# Editing a nanobody against an ArsR-type helix-turn-helix protein

A histidine sits on a loop between two short strands of our target, an HTH arsR-type domain-containing protein from the Parcubacteria group. Nearby lie several leucines and a helix rich in glutamate.

Target sequence: MQKLEKAFKALANTKRLQIIRFLLKNKGMSVGEIAEEIETSLKSTSKHLLTLYHAEFLEKDRVHGLTLYNLSGNLGDVERMAVNSIQKHKG

Starting nanobody: QVQLVESGGGLVQAGGSLRLSCAASGFPIIYGYFAWYRQAPGKEREWVAAIRGRNGRTKYADSVKGRFTISRDNAKNTVYLQMNSLKPEDTAVYYCYVIIDGKYWGQGTQVTVSA

Structure prediction before any mutation:
């Protein structure tokens, strides 16, 4: 139940939903690229990304000394349903 | 280590042109959101133009639209600002800026436009 609670709490934020939608269409994105897309400060964007990462929605890779973010390739059932809903959402 | 080094500034007569360069090191520019800012004496630093490193999409301040062009060359890891039809009002120190995993500024390059 605690893992499930963490997943739902991670999704309870408009900016984090926007991050997921952005990463559905864009691979290997830096914090700066994501911050620009969701129109949020670098500091706040970094906090959102860590929240999503710790809830297992995201993966991160180190490339040229940079951390790049992707959607996880190993989403659980609830996480996958949420991502599918975000992908289909109009607006 | 992320570094930005500007060059290409100088003295030019009104109506002339200059091309500024911002050489980036420590990261591939495709991952950065770049901008040029400028600061005239006694004024606050103001945004001039921006470019996304990944896809080359640009934005411009109204005061420079049609006169300035921001561009990048991924192979040279460099961002440019082509400044045409320069006016005395364009006189300032021009700074390169990038957002990537942090916010980084170059040292600035002086542009002086004489009447």
């Amino acid at each position: 139940m605690q893992k499930l609670e963490k997943a739902f709490k991670a999704l309870a934020n408009t900016k984090r939903l926007q991050i997921i939608r952005f990463l559905l269409k864009n691979k290997g994105m830096s914090v700066g690229e994501i911050a620009e897309e969701i129109e949020t400060s670098l500091k706040s964007t970094s906090k959102h990304l860590l929240t999503l990462y710790h809830a297992e929605f995201l993966e991160k890779d180190r490339v040229h000394g940079l951390t790049l973010y992707n959607l996880s390739g190993n989403l659980g059932d609830v996480e996958r349903m949420a991502v599918n809903s975000i992908q289909k959402h109009k607006g | 280590q992320v570094q930005l080094v500007e060059s290409g500034g100088g003295l030019v007569q009104a109506g002339g042109s200059l091309r500024l360069s911002c050489a980036a090191s420590g990261f591939p520019i495709i991952y950065g959101y770049f901008a040029w800012y400028r600061q005239a004496p006694g004024k606050e630093r103001e945004w001039v133009a921006a470019i996304r490193g990944r896809n080359g999409r640009t934005k411009y301040a109204d005061s420079v639209k049609g006169r300035f062009t921001i561009s990048r060359d991924n192979a040279k890891n460099t961002v440019y600002l082509q400044m045409n039809s320069l006016k005395p009002e364009d006189t300032a120190v021009y700074y390169c800026y990038v957002i990537i995993d942090g916010k980084y500024w170059g040292q600035g390059t002086q542009v002086t436009v004489s009447a």

The structures and binding changes here all come from computation, not measurement. Each round edits the reference, meaning the best binder so far, in its binding loops, CDR1 to CDR3. Numbering is sequential along each chain and follows no antibody scheme.

## Round 1: R52E

Problem: Arg52 in CDR2 has no dependable contacts, because the starting nanobody cannot be placed reliably on the target. Does glutamate make it bind better?

Solution: No, predicted binding is worse. The placement stays uncertain, so contacts offer no explanation. Arg52 stays.

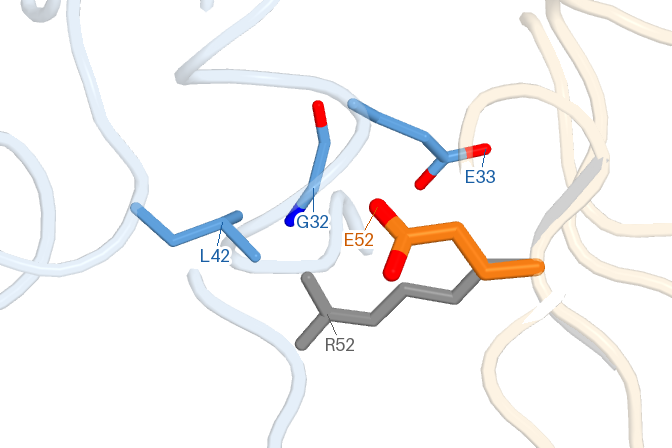
R52E near target Gly32, Glu33 and Leu42, with the old binder laid onto the new pose, the old side chain gray, the new one orange and target residues blue. Throughout, dashed lines are the polar contacts of just the one model drawn; the discussion ignores those that don't recur across predictions.

## Round 2: Y31E+G102A

Problem: Tyr31 in CDR1 becomes glutamate and Gly102 in CDR3 becomes alanine. Neither has known partners. Does the pair favour or disfavour binding?

Solution: It disfavours predicted binding and is dropped. No trustworthy pose emerges, and neither edit can be blamed alone.

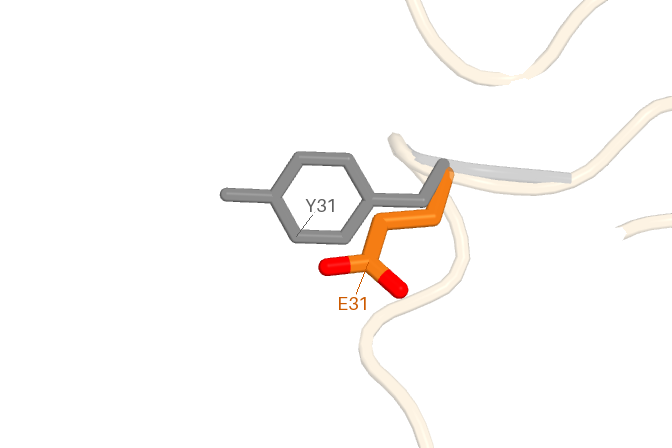
Y31E, with no target residue close enough to draw.

## Round 3: R54N+G102Y

Problem: Arg54 in CDR2 becomes asparagine and Gly102 becomes tyrosine, again without established contacts. Helpful, harmful or neutral?

Solution: Harmful, by prediction. The pose is still unresolved and the two effects cannot be separated, so the reference stands.

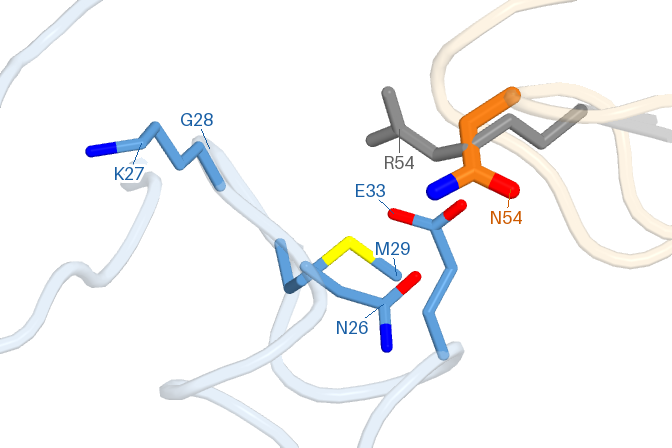
R54N near target Asn26, Lys27, Gly28, Met29 and Glu33.

## Round 4: I30V

Problem: Ile30 in CDR1 has no assignable partner. Does trimming it to valine improve binding?

Solution: No, predicted binding stays about the same, with the placement still in doubt. The reference keeps isoleucine.

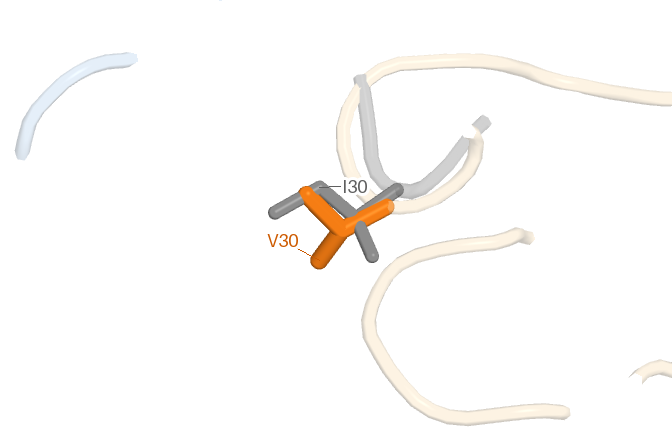
I30V, with no target residue within drawing range.

## Round 5: K103E

Problem: Lys103 in CDR3, whose contacts are unknown, becomes glutamate. Does reversing its charge favour or disfavour binding?

Solution: It favours predicted binding and gives a new reference. The nanobody now has a credible pose, in which Glu103 only grazes target Leu42. That contact hardly explains the gain.

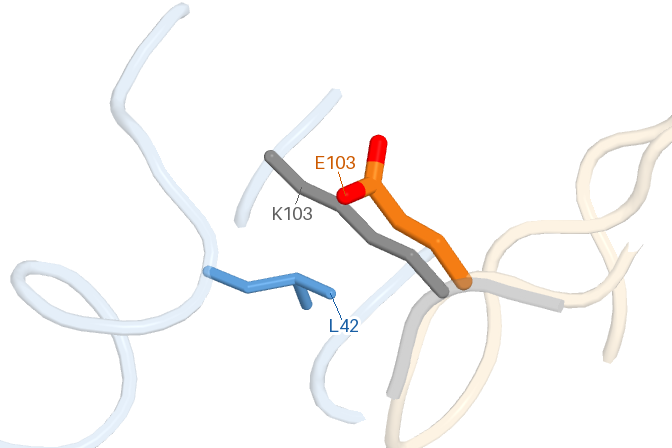
K103E beside target Leu42.

## Round 6: I99L

Problem: Ile99 in CDR3 rests against target Gly32 and Leu42. Does leucine help, hurt or make no difference?

Solution: It is predicted to help and is kept. Leu99 meets the same two residues. Leucine branches farther from the backbone, which may fit better against the shallow surface that a glycine leaves on a helix.

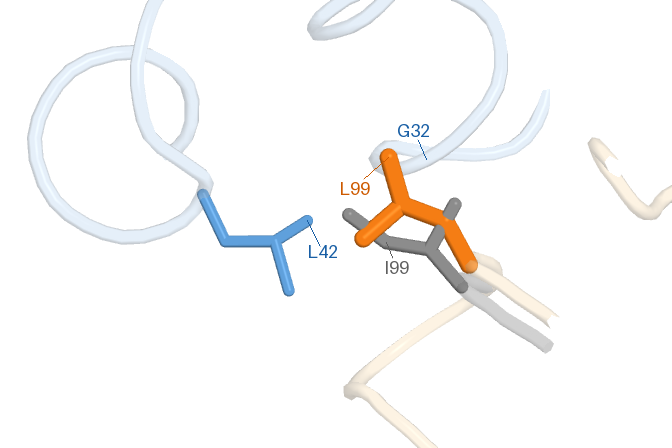
I99L with target Gly32 and Leu42.

## Round 7: I30F+D101E

Problem: Ile30, which brushes target Glu33, becomes phenylalanine. Asp101 in CDR3, which lies against target Leu66, becomes glutamate. Does the nanobody bind better?

Solution: Yes, predicted binding goes up, and both edits carry forward. Phe30 still only skims target Glu33. Glu101 keeps target Leu66, reaches target Val31 and hydrogen-bonds to the backbone of target Thr67. Its longer reach is a plausible cause, but neither edit is tested alone.

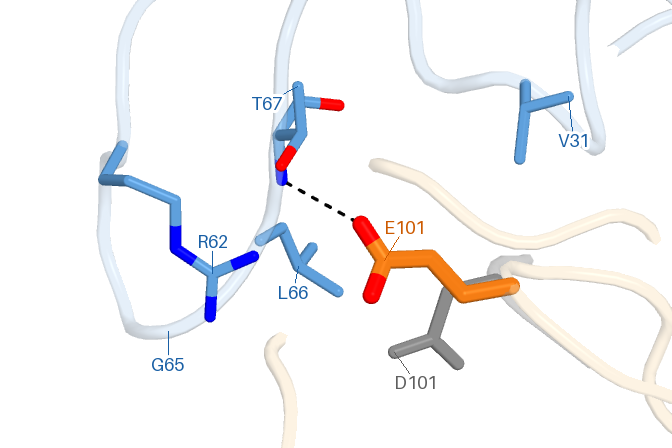
D101E with target Val31, Arg62, Gly65, Leu66 and Thr67.

## Round 8: L99I

Problem: Leu99 covers target Gly32 and Leu42. Does returning to isoleucine favour or disfavour binding?

Solution: It disfavours modelled binding, so Leu99 stays. Ile99 touches the same partners, and binder Lys59 even gains a salt bridge to target Glu36. As in round 6, side-chain shape seems to matter here.

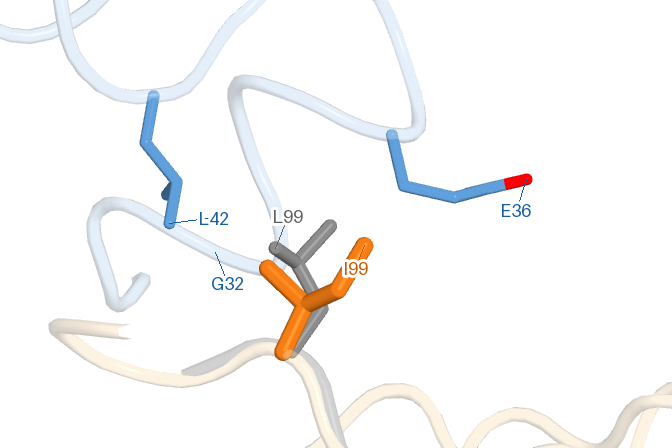
L99I with target Gly32, Glu36 and Leu42.

## Round 9: Y31M+L99K

Problem: Tyr31 leans on target Leu66 and Leu68, and its backbone hydrogen-bonds to target Ser30. It becomes methionine, while Leu99, against target Gly32 and Leu42, becomes lysine. Helpful, harmful or neutral?

Solution: Very harmful to predicted binding, and both edits are discarded. The nanobody no longer has a reliable pose. Losing the ring and putting a charge into a nonpolar contact could each contribute.

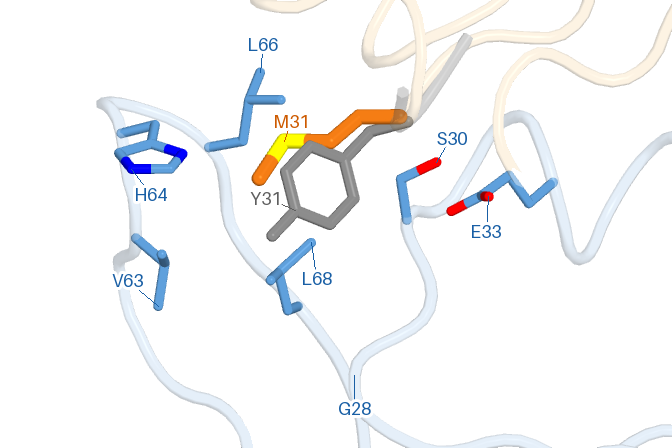
Y31M near target residues including Ser30, Leu66 and Leu68.

## Round 10: Y31P

Problem: Tyr31, with its backbone bond to target Ser30 and contacts with target Leu66 and Leu68, now changes alone. Does proline improve binding?

Solution: No, predicted binding is far worse, and Tyr31 stays. The placement again becomes uncertain. Proline lacks both an aromatic ring and a backbone NH, and it constrains the loop. Any of these could be responsible.

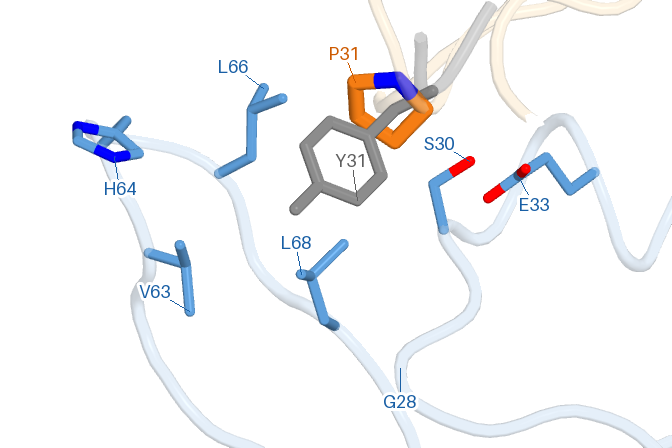
Y31P near target residues including Ser30, His64, Leu66 and Leu68.

## Round 11: Y31L

Problem: Leucine takes Tyr31's place beside target Ser30, Leu66 and Leu68. Does that favour or disfavour binding?

Solution: It strongly disfavours computed binding and is dropped. Yet Leu31 keeps the backbone bond and both leucine contacts, and binder Lys59 gains a salt bridge to target Glu36. Tyrosine's broad, flat ring probably covers this strand surface better than a smaller hydrophobic group can.

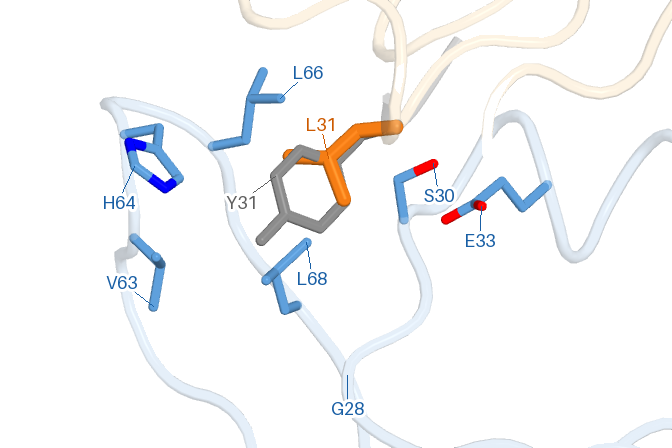
Y31L near target residues including Ser30, Leu66 and Leu68.

## Round 12: Y33I

Problem: Tyr33 in CDR1 sits against target Glu36. Does isoleucine help, hurt or make no difference?

Solution: It helps predicted binding and joins the reference. Ile33 contacts both target Glu33 and Glu36, although binder Arg52 loses a salt bridge to target Glu37. Glutamates have nonpolar stems beneath their charged tips, and a compact side chain may nestle better against those.

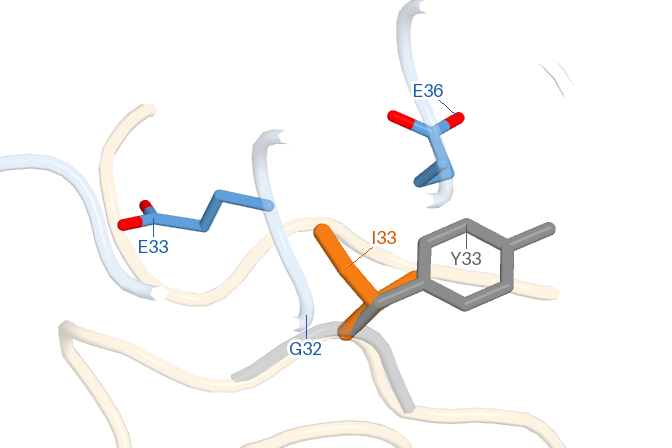
Y33I with target Gly32, Glu33 and Glu36.

## Round 13: R54Y

Problem: Arg54 hydrogen-bonds to the backbone of target Gly28, lies along target Met29 and forms a salt bridge with target Glu33. Does tyrosine improve binding?

Solution: No, predicted binding falls sharply, so Arg54 stays. Tyr54 touches target Phe22, Met29 and Glu33, but the hydrogen bond and salt bridge are gone. A neutral ring apparently cannot make up for them.

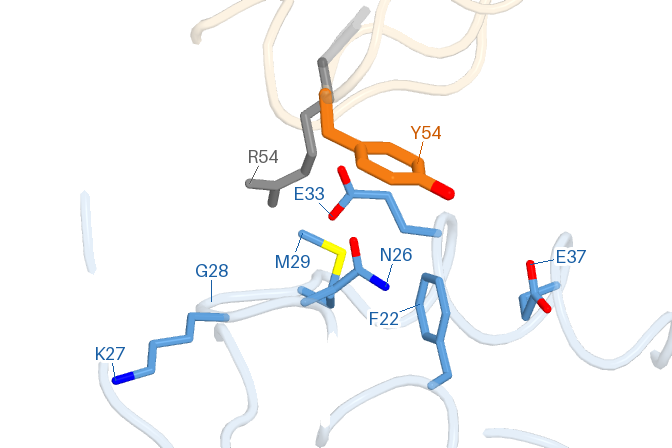
R54Y near target residues including Phe22, Gly28, Met29 and Glu33.

## Round 14: G32A

Problem: The binder's own Gly32, in CDR1, makes no lasting contact with the target. Does alanine favour or disfavour binding?

Solution: It does neither in the prediction, and glycine stays. Ala32 also finds no consistent partner, which may be why. Binder Arg52 regains its salt bridge to target Glu37 without evident benefit.

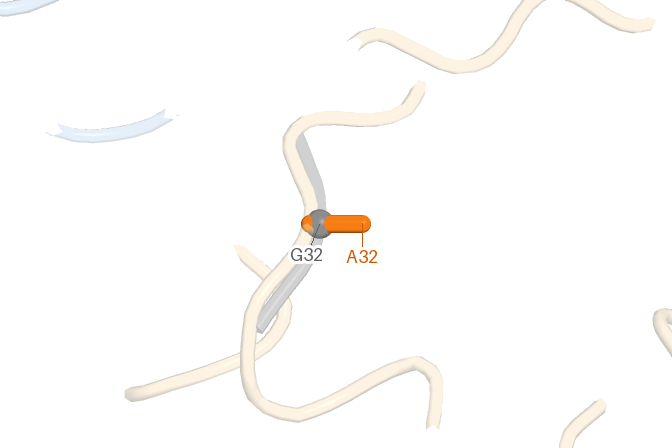
G32A, with no target residue near enough to show.

## Round 15: E101W

Problem: Glu101 touches target Leu66 and hydrogen-bonds to the backbone of target Thr67. Is tryptophan helpful, harmful or neutral?

Solution: Very harmful to modelled binding, so Glu101 remains. Trp101 keeps the leucine contact but loses the hydrogen bond, which Asp101 also lacked. The position seems to reward an acceptor long enough to reach the target's backbone.

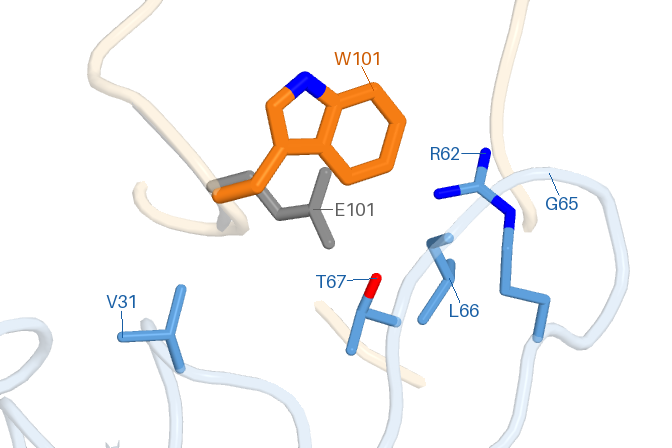
E101W with target Val31, Arg62, Gly65, Leu66 and Thr67.

## Round 16: R54K

Problem: Arg54 engages target Gly28, Met29 and Glu33. Does lysine, also positively charged, make the nanobody bind better?

Solution: No, it is predicted to bind far worse, and arginine is retained. Lys54 makes the same kinds of contact with the same partners, so these do not explain the drop. Arginine's flat guanidinium group may bridge the backbone and the glutamate with better geometry than a single amine.

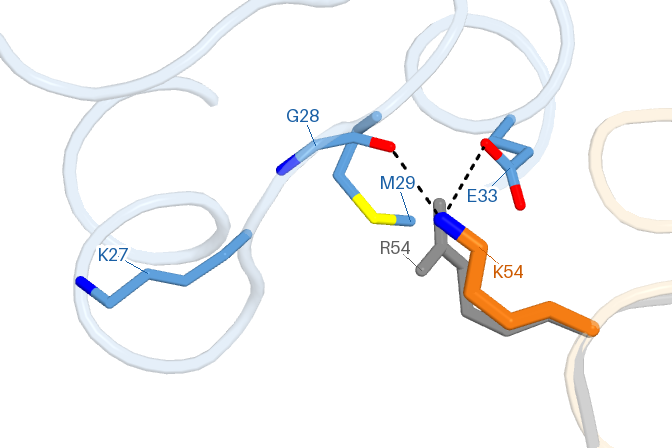
R54K with target Lys27, Gly28, Met29 and Glu33.

## Round 17: I100V

Problem: Ile100 in CDR3 touches target Leu66 and shares a backbone-to-backbone hydrogen bond with target Gly32. Does valine favour or disfavour binding?

Solution: Neither, by prediction, so Ile100 stays. Val100 preserves both interactions, and binder Phe27 gains contact with target Leu66. A backbone bond plausibly tolerates a slightly shorter side chain.

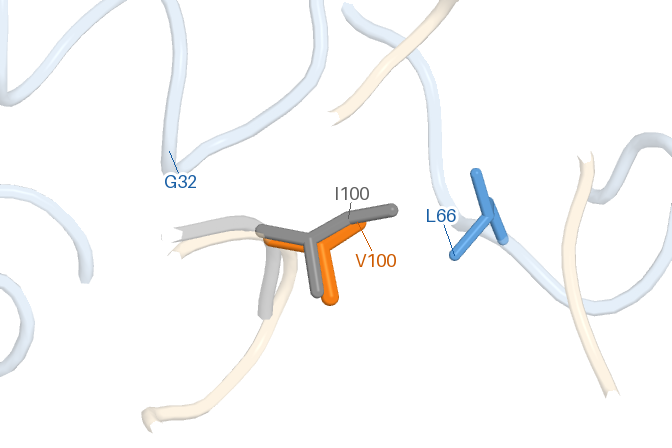
I100V with target Gly32 and Leu66.

## The final design: I30F+Y33I+I99L+D101E+K103E

The best design overall is the reference from round 12. It has a confidently modelled interface and is predicted to bind far better than the start.

Final sequence: QVQLVESGGGLVQAGGSLRLSCAASGFPIFYGIFAWYRQAPGKEREWVAAIRGRNGRTKYADSVKGRFTISRDNAKNTVYLQMNSLKPEDTAVYYCYVLIEGEYWGQGTQVTVSA

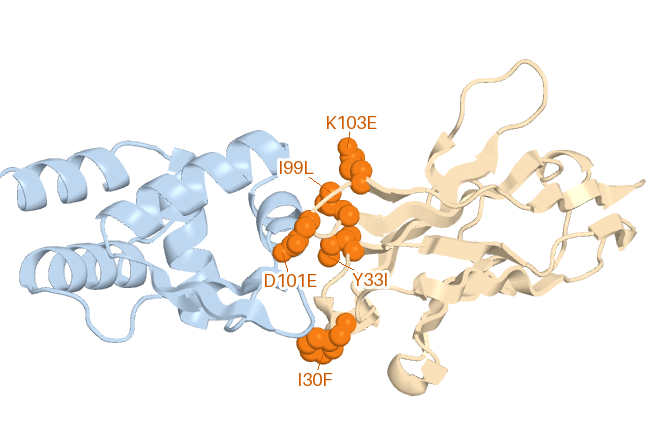
The whole final complex, with the target pale blue, the binder pale orange and side chains that differ from the start as orange spheres.

## What this target wants from a binder

Along the target's strands, the predictions favour binder Tyr31 over target Leu66 and Leu68, and binder Glu101 reaching the backbone of target Thr67. Binder position 100 accepts isoleucine or valine. Binder Pro28 rests against the target's loop histidine, His64, but is never varied.

Against the helices, they favour aliphatic side chains: leucine at binder position 99 and isoleucine at 33. Binder Arg54 pairs with target Glu33, and binder Arg52 with target Glu36. Glutamate is preferred to lysine at binder position 103, for unclear reasons.

The predictions argue against replacing binder Tyr31 or Arg54, reversing the charge at 52, or putting tryptophan at 101. They also caution against trusting similar chemistry: Lys54, Leu31 and Ile99 in the binder all keep the same target partners, yet all lower predicted binding.